Scientist: The target is large ribosomal subunit protein bL12 from Solidesulfovibrio magneticus: MSEITKEQVVDFIANMTVLELSQFIKELEEKFGVSAAAPAMGMMMAAPAAGEAAPAEEEKTEFDVILTNAGGNKIAVIKVVRALTGLGLKEAKAKVDELPSSIKEAVSKAEAEDAKKQLEESGATCEIK

The starting antibody Fv, with each chain numbered sequentially, is: VH: QVQLVQSGAEVKKPGASVKVSCKAFGYTFTDYDMHWVRQAPGQGLEWVGWIVVFAGLARYAQKFQGRVTMTRDTSISTAYMELSRLRSDDTAVYYCARDDDENTDILDSWGQGTMVTVSS VL: DIQMTQSPSSVSASVGDRVTIACQASQYIDDELNWYQQRPGKAPQLLIYAASNLQSGVPSRFSGSGSGTDFTLTINSLQPEDFATYYCQQGYGASLTFGGGTKLEIK

Colleague: The structures and binding effects here are all model predictions, so experiments might show something different.

Scientist: Does replacing Y with H at VH position 32, together with D to N at position 33, leave binding unchanged?

Colleague: Yes, predicted binding is about the same, so the starting design stays. In CDR-H1, D33 forms a salt bridge with the target's K79, whereas neutral N33 only rests against it. VH H32 grazes that lysine, while Y32 has no steady contact. VH L57 gains target L84, and VL D30 loses its salt bridge to target K90. The two replacements may offset each other.

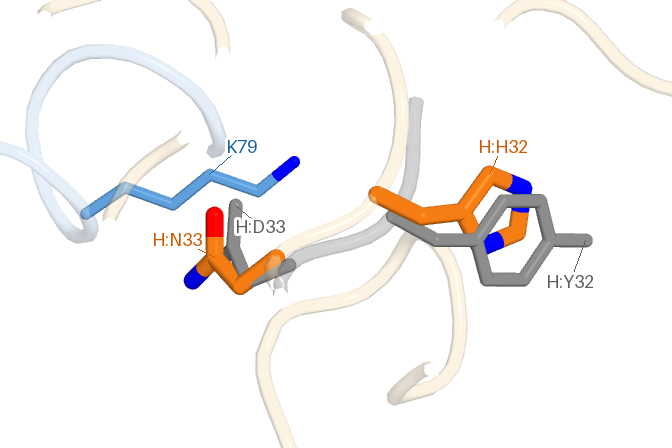
VH Y to H at position 32 and D to N at position 33 beside target K79, with old side chains gray, new ones orange and target residues blue. Dashes in these pictures mark polar contacts in a single prediction; only those that persist from model to model count as bonds in the text.

Scientist: Does D to R at VH position 31, with L to I at position 57, favour binding or disfavour it?

Colleague: Disfavours it, in the prediction. VH residue 31 keeps its backbone hydrogen bond to target K79, though arginine brings positive charge near that lysine. In CDR-H2, I57 trades target V80 for L84. The hydrogen bond from VH R59 to target A83 disappears, as does the VL D30 salt bridge. Either replacement could be responsible.

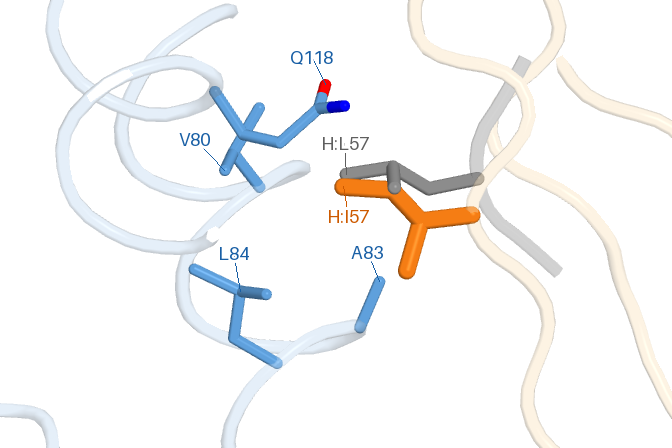
VH L to I at position 57, with target V80, A83, L84 and Q118.

Scientist: Would D to Q at VH position 31, with F to H at position 54, tighten or loosen the grip on the target?

Colleague: Probably loosen it, though the prediction is uncertain. VH Q31 keeps the backbone bond. In CDR-H2, F54 lies against target A76, K79, V80 and S122; histidine hydrogen-bonds to S122 but gives up V80. A smaller, more polar ring may suit this partly hydrophobic patch less well, but its effect is not isolated.

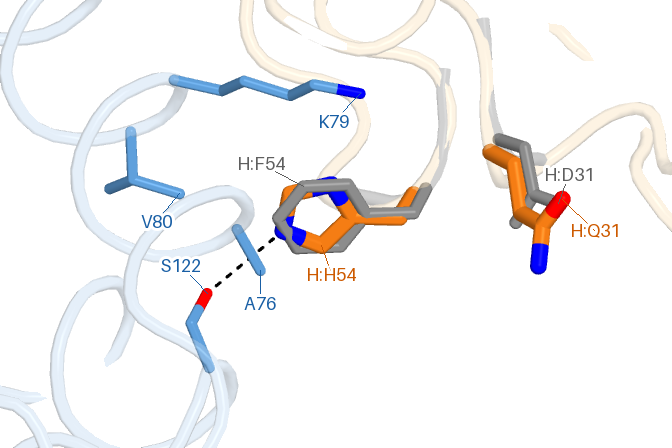
VH F to H at position 54 and D to Q at position 31, with target A76, K79, V80 and S122.

Scientist: Would D to N at VH position 33 alone hurt how this binder sticks to the target?

Colleague: Yes, it's predicted to hurt. Asparagine still touches target K79, but that salt bridge is gone, along with the one from VL D30. Since the side chain hardly changes size, charge is the likely cause. This suggests that VH H32 compensates in the first mutant.

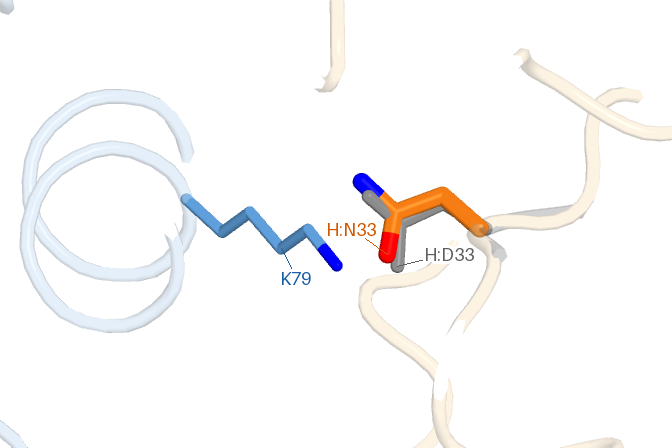
VH D to N at position 33, beside target K79.

Scientist: Judge the mutant combining D to N at VH position 33 with D to G at position 100: does binding drop?

Colleague: Yes, predicted binding drops. VH N33 loses the salt bridge and only skims the target. In CDR-H3, D100 has no steady contact, and glycine just brushes target I75. The binder shifts, bringing VH H35 and W50 to target K79 in place of VH D31 and V52. Glycine's flexibility may permit that rearrangement.

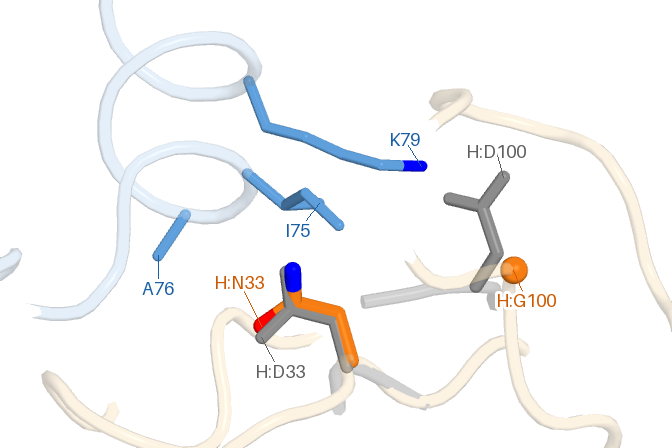
VH D to N at position 33 and D to G at position 100 near target I75, A76 and K79, with the old binder laid onto the new pose.

Scientist: How would D to Q at VH position 33 change the binder's engagement with the target?

Colleague: It weakens the modelled engagement. Glutamine hydrogen-bonds to target K79, apparently a poor substitute for pairing opposite charges. VH F54 also loses target V80 and S122, and VH N103 loses a hydrogen bond to target R82.

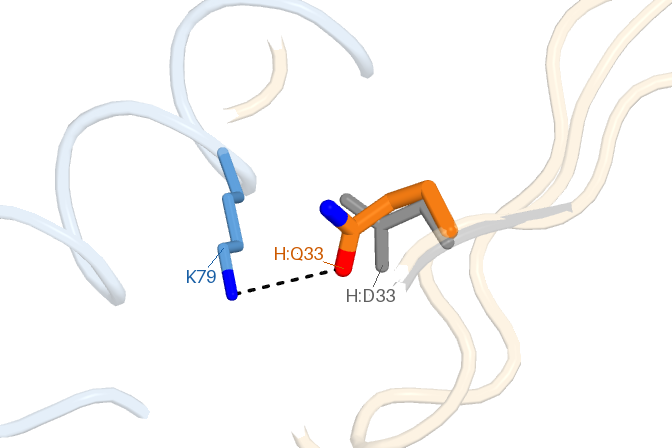
VH D to Q at position 33 beside target K79, with the old binder overlaid on the new pose.

Scientist: Does N to S at VH position 103 leave binding unchanged?

Colleague: No, predicted binding goes up, making this the best design so far. This CDR-H3 residue keeps its contact with target K79 and its backbone hydrogen bond to target R82. Its other hydrogen bond to R82 goes, as does the VL D30 salt bridge. The smaller serine may fit more easily, but the contacts don't explain the gain.

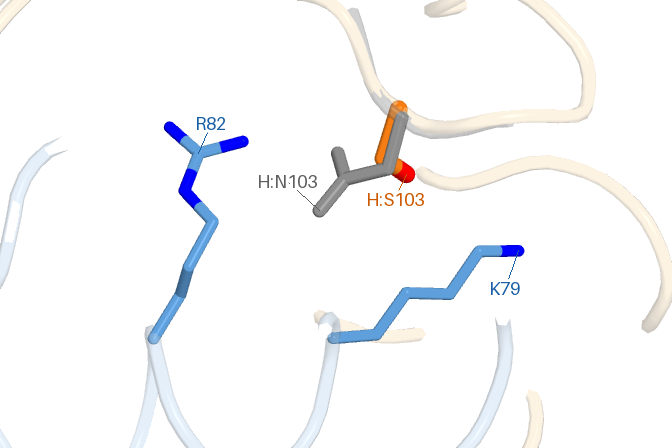
VH N to S at position 103 beside target K79 and R82, with the old binder overlaid on the new pose.

Scientist: With VH S103 carried forward, does L to I at VH position 57 favour binding or disfavour it?

Colleague: Disfavours it, as modelled. Isoleucine keeps target A83 and Q118 and adds L84, but VH D33 loses its salt bridge to target K79. Branching closer to the backbone may alter how the binder sits, costing more than the added contact supplies.

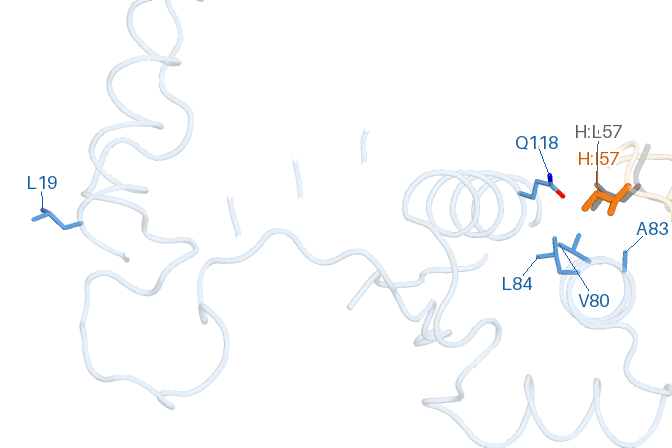
VH L to I at position 57, with target L19, V80, A83, L84 and Q118.

Scientist: Would W to V at VH position 50 tighten or loosen the grip?

Colleague: It's expected to loosen it. This CDR-H2 tryptophan lies against target R82, while valine makes no steady contact. The binder shifts: VL D30 and E32 gain salt bridges to target K90 and R82, but VH D31, V52 and F54 lose contacts with target K79. The large ring probably helps set the binder's orientation.

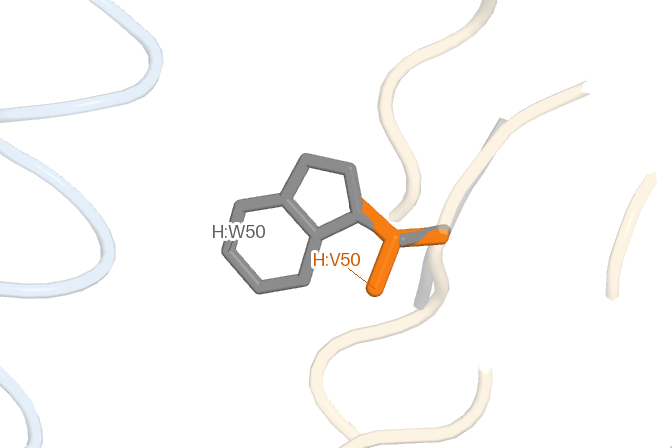
VH W to V at position 50, with the old binder overlaid on the new pose.

Scientist: Would D to Y at VH position 101, with Y to E at VL position 92, hurt how the binder sticks?

Colleague: Yes, it's predicted to hurt. Both original residues only graze the target. Y101 in CDR-H3 now hydrogen-bonds to target N73, and E92 in CDR-L3 bonds to the backbone of target L89 and K90. However, VH D31 and V52 lose target K79, and VH W50 trades target R82 for K79. The new bonds seem to come at the expense of established contacts.

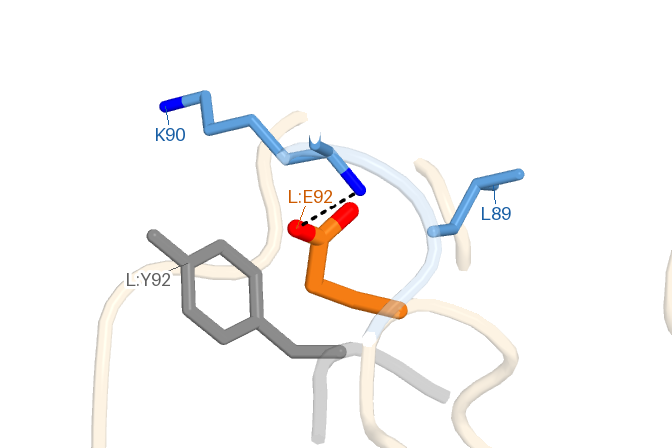
VL Y to E at position 92, with target L89 and K90.

Scientist: Judge the mutant with A to S at VL position 94: does binding drop?

Colleague: No, it holds steady in the prediction, and the replacement is not kept. Either CDR-L3 residue only brushes the target loop from G86 to G88, so the hydroxyl seems to add little. VL D30 and E32 gain contacts with target K90, without evident benefit.

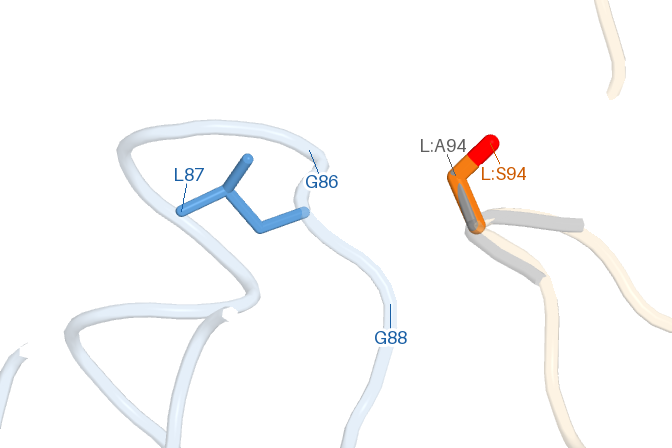
VL A to S at position 94, beside target G86, L87 and G88.

Scientist: How would E to D at VL position 32 change the binder's engagement?

Colleague: It slightly strengthens predicted engagement, so it joins VH S103 in the best design so far. In CDR-L1, glutamate grazes target L89, while the shorter aspartate keeps the charge and has no steady contact. No new interaction accounts for this small gain.

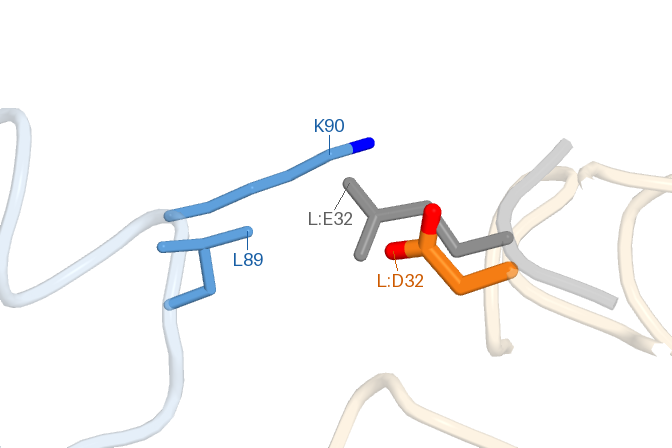
VL E to D at position 32, with target L89 and K90.

Scientist: On that background, does D to Y at VH position 101, with Y to E at VL position 92, leave binding unchanged?

Colleague: No, computed binding goes up, and both enter the best design so far. Where the old residues make only glancing contacts, VH Y101 rests on the target's hydrophobic I75 and makes a backbone hydrogen bond to K79, while VL E92 lies against target K90. The established contacts survive this time. Neither replacement can take sole credit, but the earlier mutant with this pair differs only at VL position 32, so the shorter side chain there may let the pair settle differently.

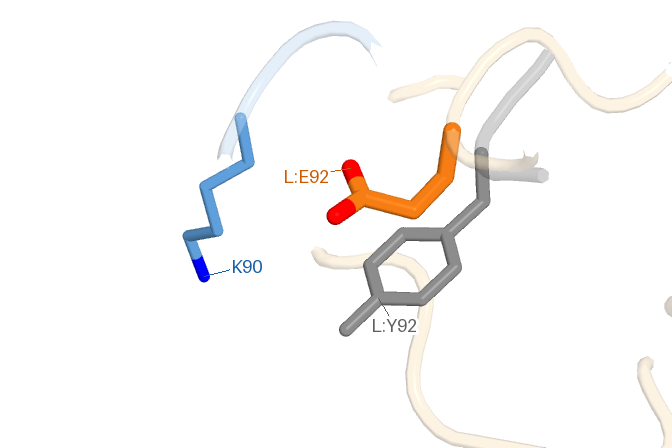
VL Y to E at position 92, beside target K90.

Scientist: Does D to W at VH position 33, with A to D at VL position 94, favour binding or disfavour it?

Colleague: Strongly disfavours it, the prediction says. The binder cannot be placed reliably, so its new contacts are unknown. Tryptophan removes the charge that pairs with target K79 and adds bulk, while aspartate puts a charge beside the target loop around L87. Either could contribute.

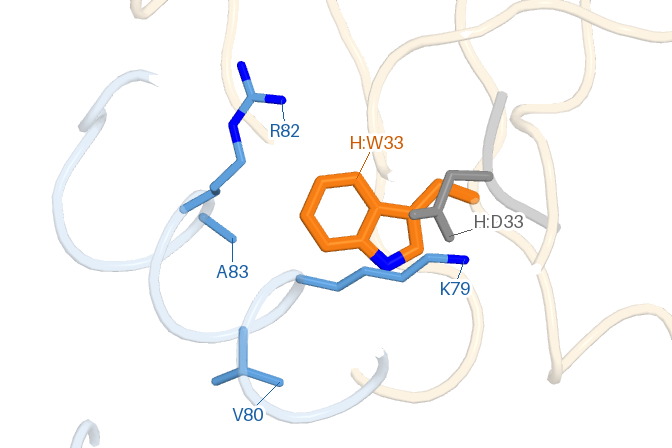
VH D to W at position 33, with target K79, V80, R82 and A83.

Scientist: Would R to Q at VH position 59 tighten or loosen the grip?

Colleague: Neither, likely; predicted binding is similar, and arginine stays. In CDR-H2, R59 touches target A83 and G86 and hydrogen-bonds to the A83 backbone. Glutamine retains only G86. VH L57 gains target V80 while VL E92 loses target K90. The arginine's hydrogen bond seems dispensable.

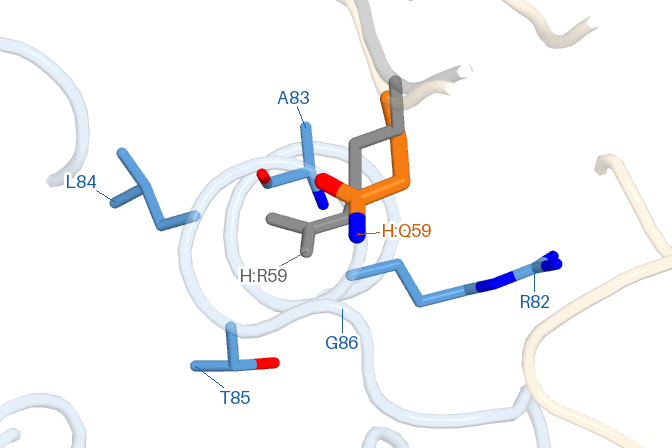
VH R to Q at position 59, beside target R82 through G86.

Scientist: Would D to Q at VH position 105 hurt how the binder sticks?

Colleague: No, the prediction shows no real effect, and aspartate stays. Its salt bridge from CDR-H3 to target R82 gives way to a hydrogen bond and close packing, and VL E92 gains a backbone bond with target L89. Together these may make up for the lost charge pair.

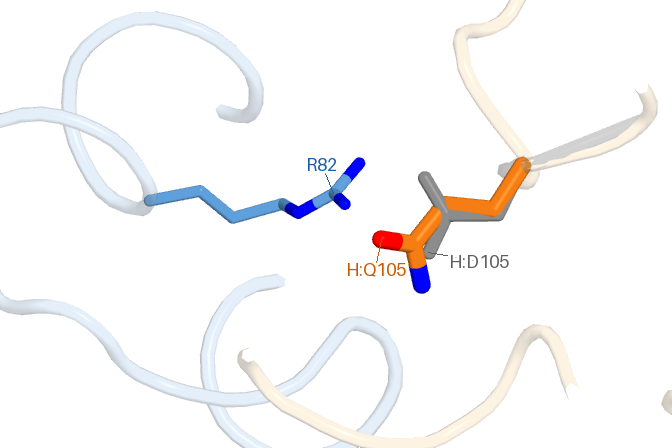
VH D to Q at position 105, beside target R82.

Scientist: Judge the mutant with T to I at VH position 104: does binding drop?

Colleague: Yes, it's predicted to drop. In CDR-H3, threonine rests on target L89 alone, while isoleucine also reaches I75, I78, K79 and R82. Yet VH D31 and F54 lose contacts with target K79, and VH Y101 leaves target I75 for N73. The larger, hydrophobic side chain seems to gain its contacts by displacing its neighbours.

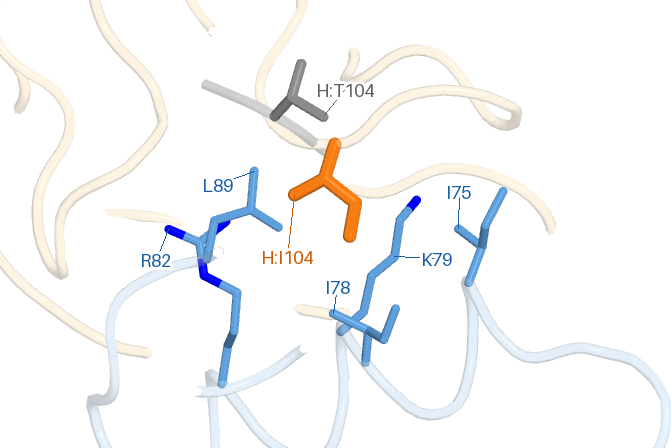
VH T to I at position 104, with target I75, I78, K79, R82 and L89.

Scientist: How would D to N at VH position 33 change engagement in the best design so far?

Colleague: It greatly weakens predicted engagement. The salt bridge gives way to a faint touch on target K79. VH D31 and V52 lose that lysine too, and VH W50 moves from target R82 to K79 and A83. The charge appears to hold the surrounding contacts in register.

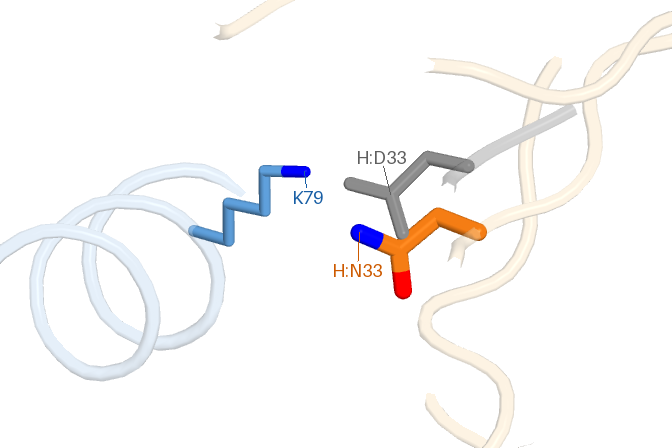
VH D to N at position 33, with target K79.

Scientist: Does L to N at VH position 57 leave binding unchanged?

Colleague: No, modelled binding goes down sharply. Leucine covers target A83, L84 and Q118, whereas asparagine hydrogen-bonds to Q118 and abandons the two nonpolar residues. VH F54 and Y101 also lose contacts with target K79. A polar bond apparently cannot replace leucine's hydrophobic fit.

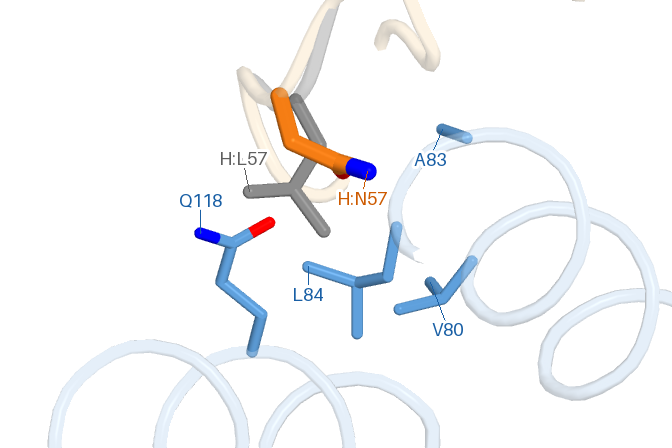
VH L to N at position 57 near target V80, A83, L84 and Q118, with the old binder overlaid on the new pose.

Scientist: Which design is best overall?

Colleague: The one with D to Y at position 101 and N to S at position 103 in VH, plus E to D at position 32 and Y to E at position 92 in VL. It is predicted to bind far better than the start, and its interface is modelled with confidence.

Its sequence is: VH: QVQLVQSGAEVKKPGASVKVSCKAFGYTFTDYDMHWVRQAPGQGLEWVGWIVVFAGLARYAQKFQGRVTMTRDTSISTAYMELSRLRSDDTAVYYCARDDYESTDILDSWGQGTMVTVSS VL: DIQMTQSPSSVSASVGDRVTIACQASQYIDDDLNWYQQRPGKAPQLLIYAASNLQSGVPSRFSGSGSGTDFTLTINSLQPEDFATYYCQQGEGASLTFGGGTKLEIK

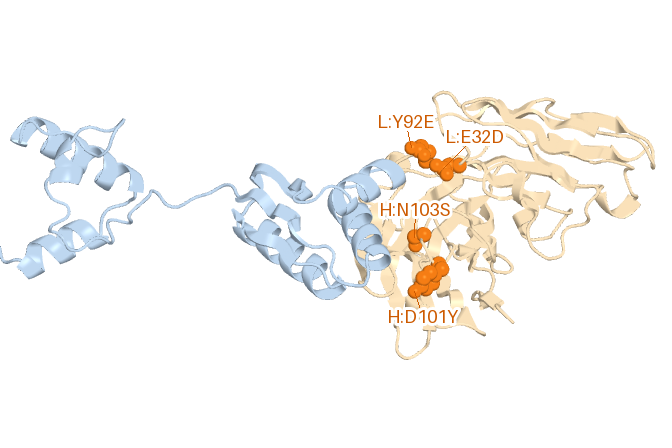
The whole final complex, with the target pale blue, the binder pale orange and side chains that differ from the start as orange spheres.

Scientist: So what does this target want from a binder?

Colleague: The predictions favour a binder centred on the target's helical K79 and R82. K79 is best served by aspartate at VH position 33, supported by VH D31, V52 and F54. Against R82, they favour the large ring of VH W50 and a polar partner at VH position 105, either aspartate or glutamate. The neighbouring nonpolar surface suits leucine at VH position 57 and probably phenylalanine at 54.

In CDR-H3, they favour compact side chains, serine at 103 and threonine at 104. VH Y101 against target I75 and VL E92 against target K90 help as a pair, but only alongside VL D32. VH position 59 tolerates glutamine, and VL position 94 tolerates serine.

The predictions argue against removing the charge at VH position 33, shrinking W50, making L57 polar or branching it nearer the backbone, and adding hydrophobic bulk at T104. Extra contacts tend not to improve predicted binding when they disturb those around the target's K79.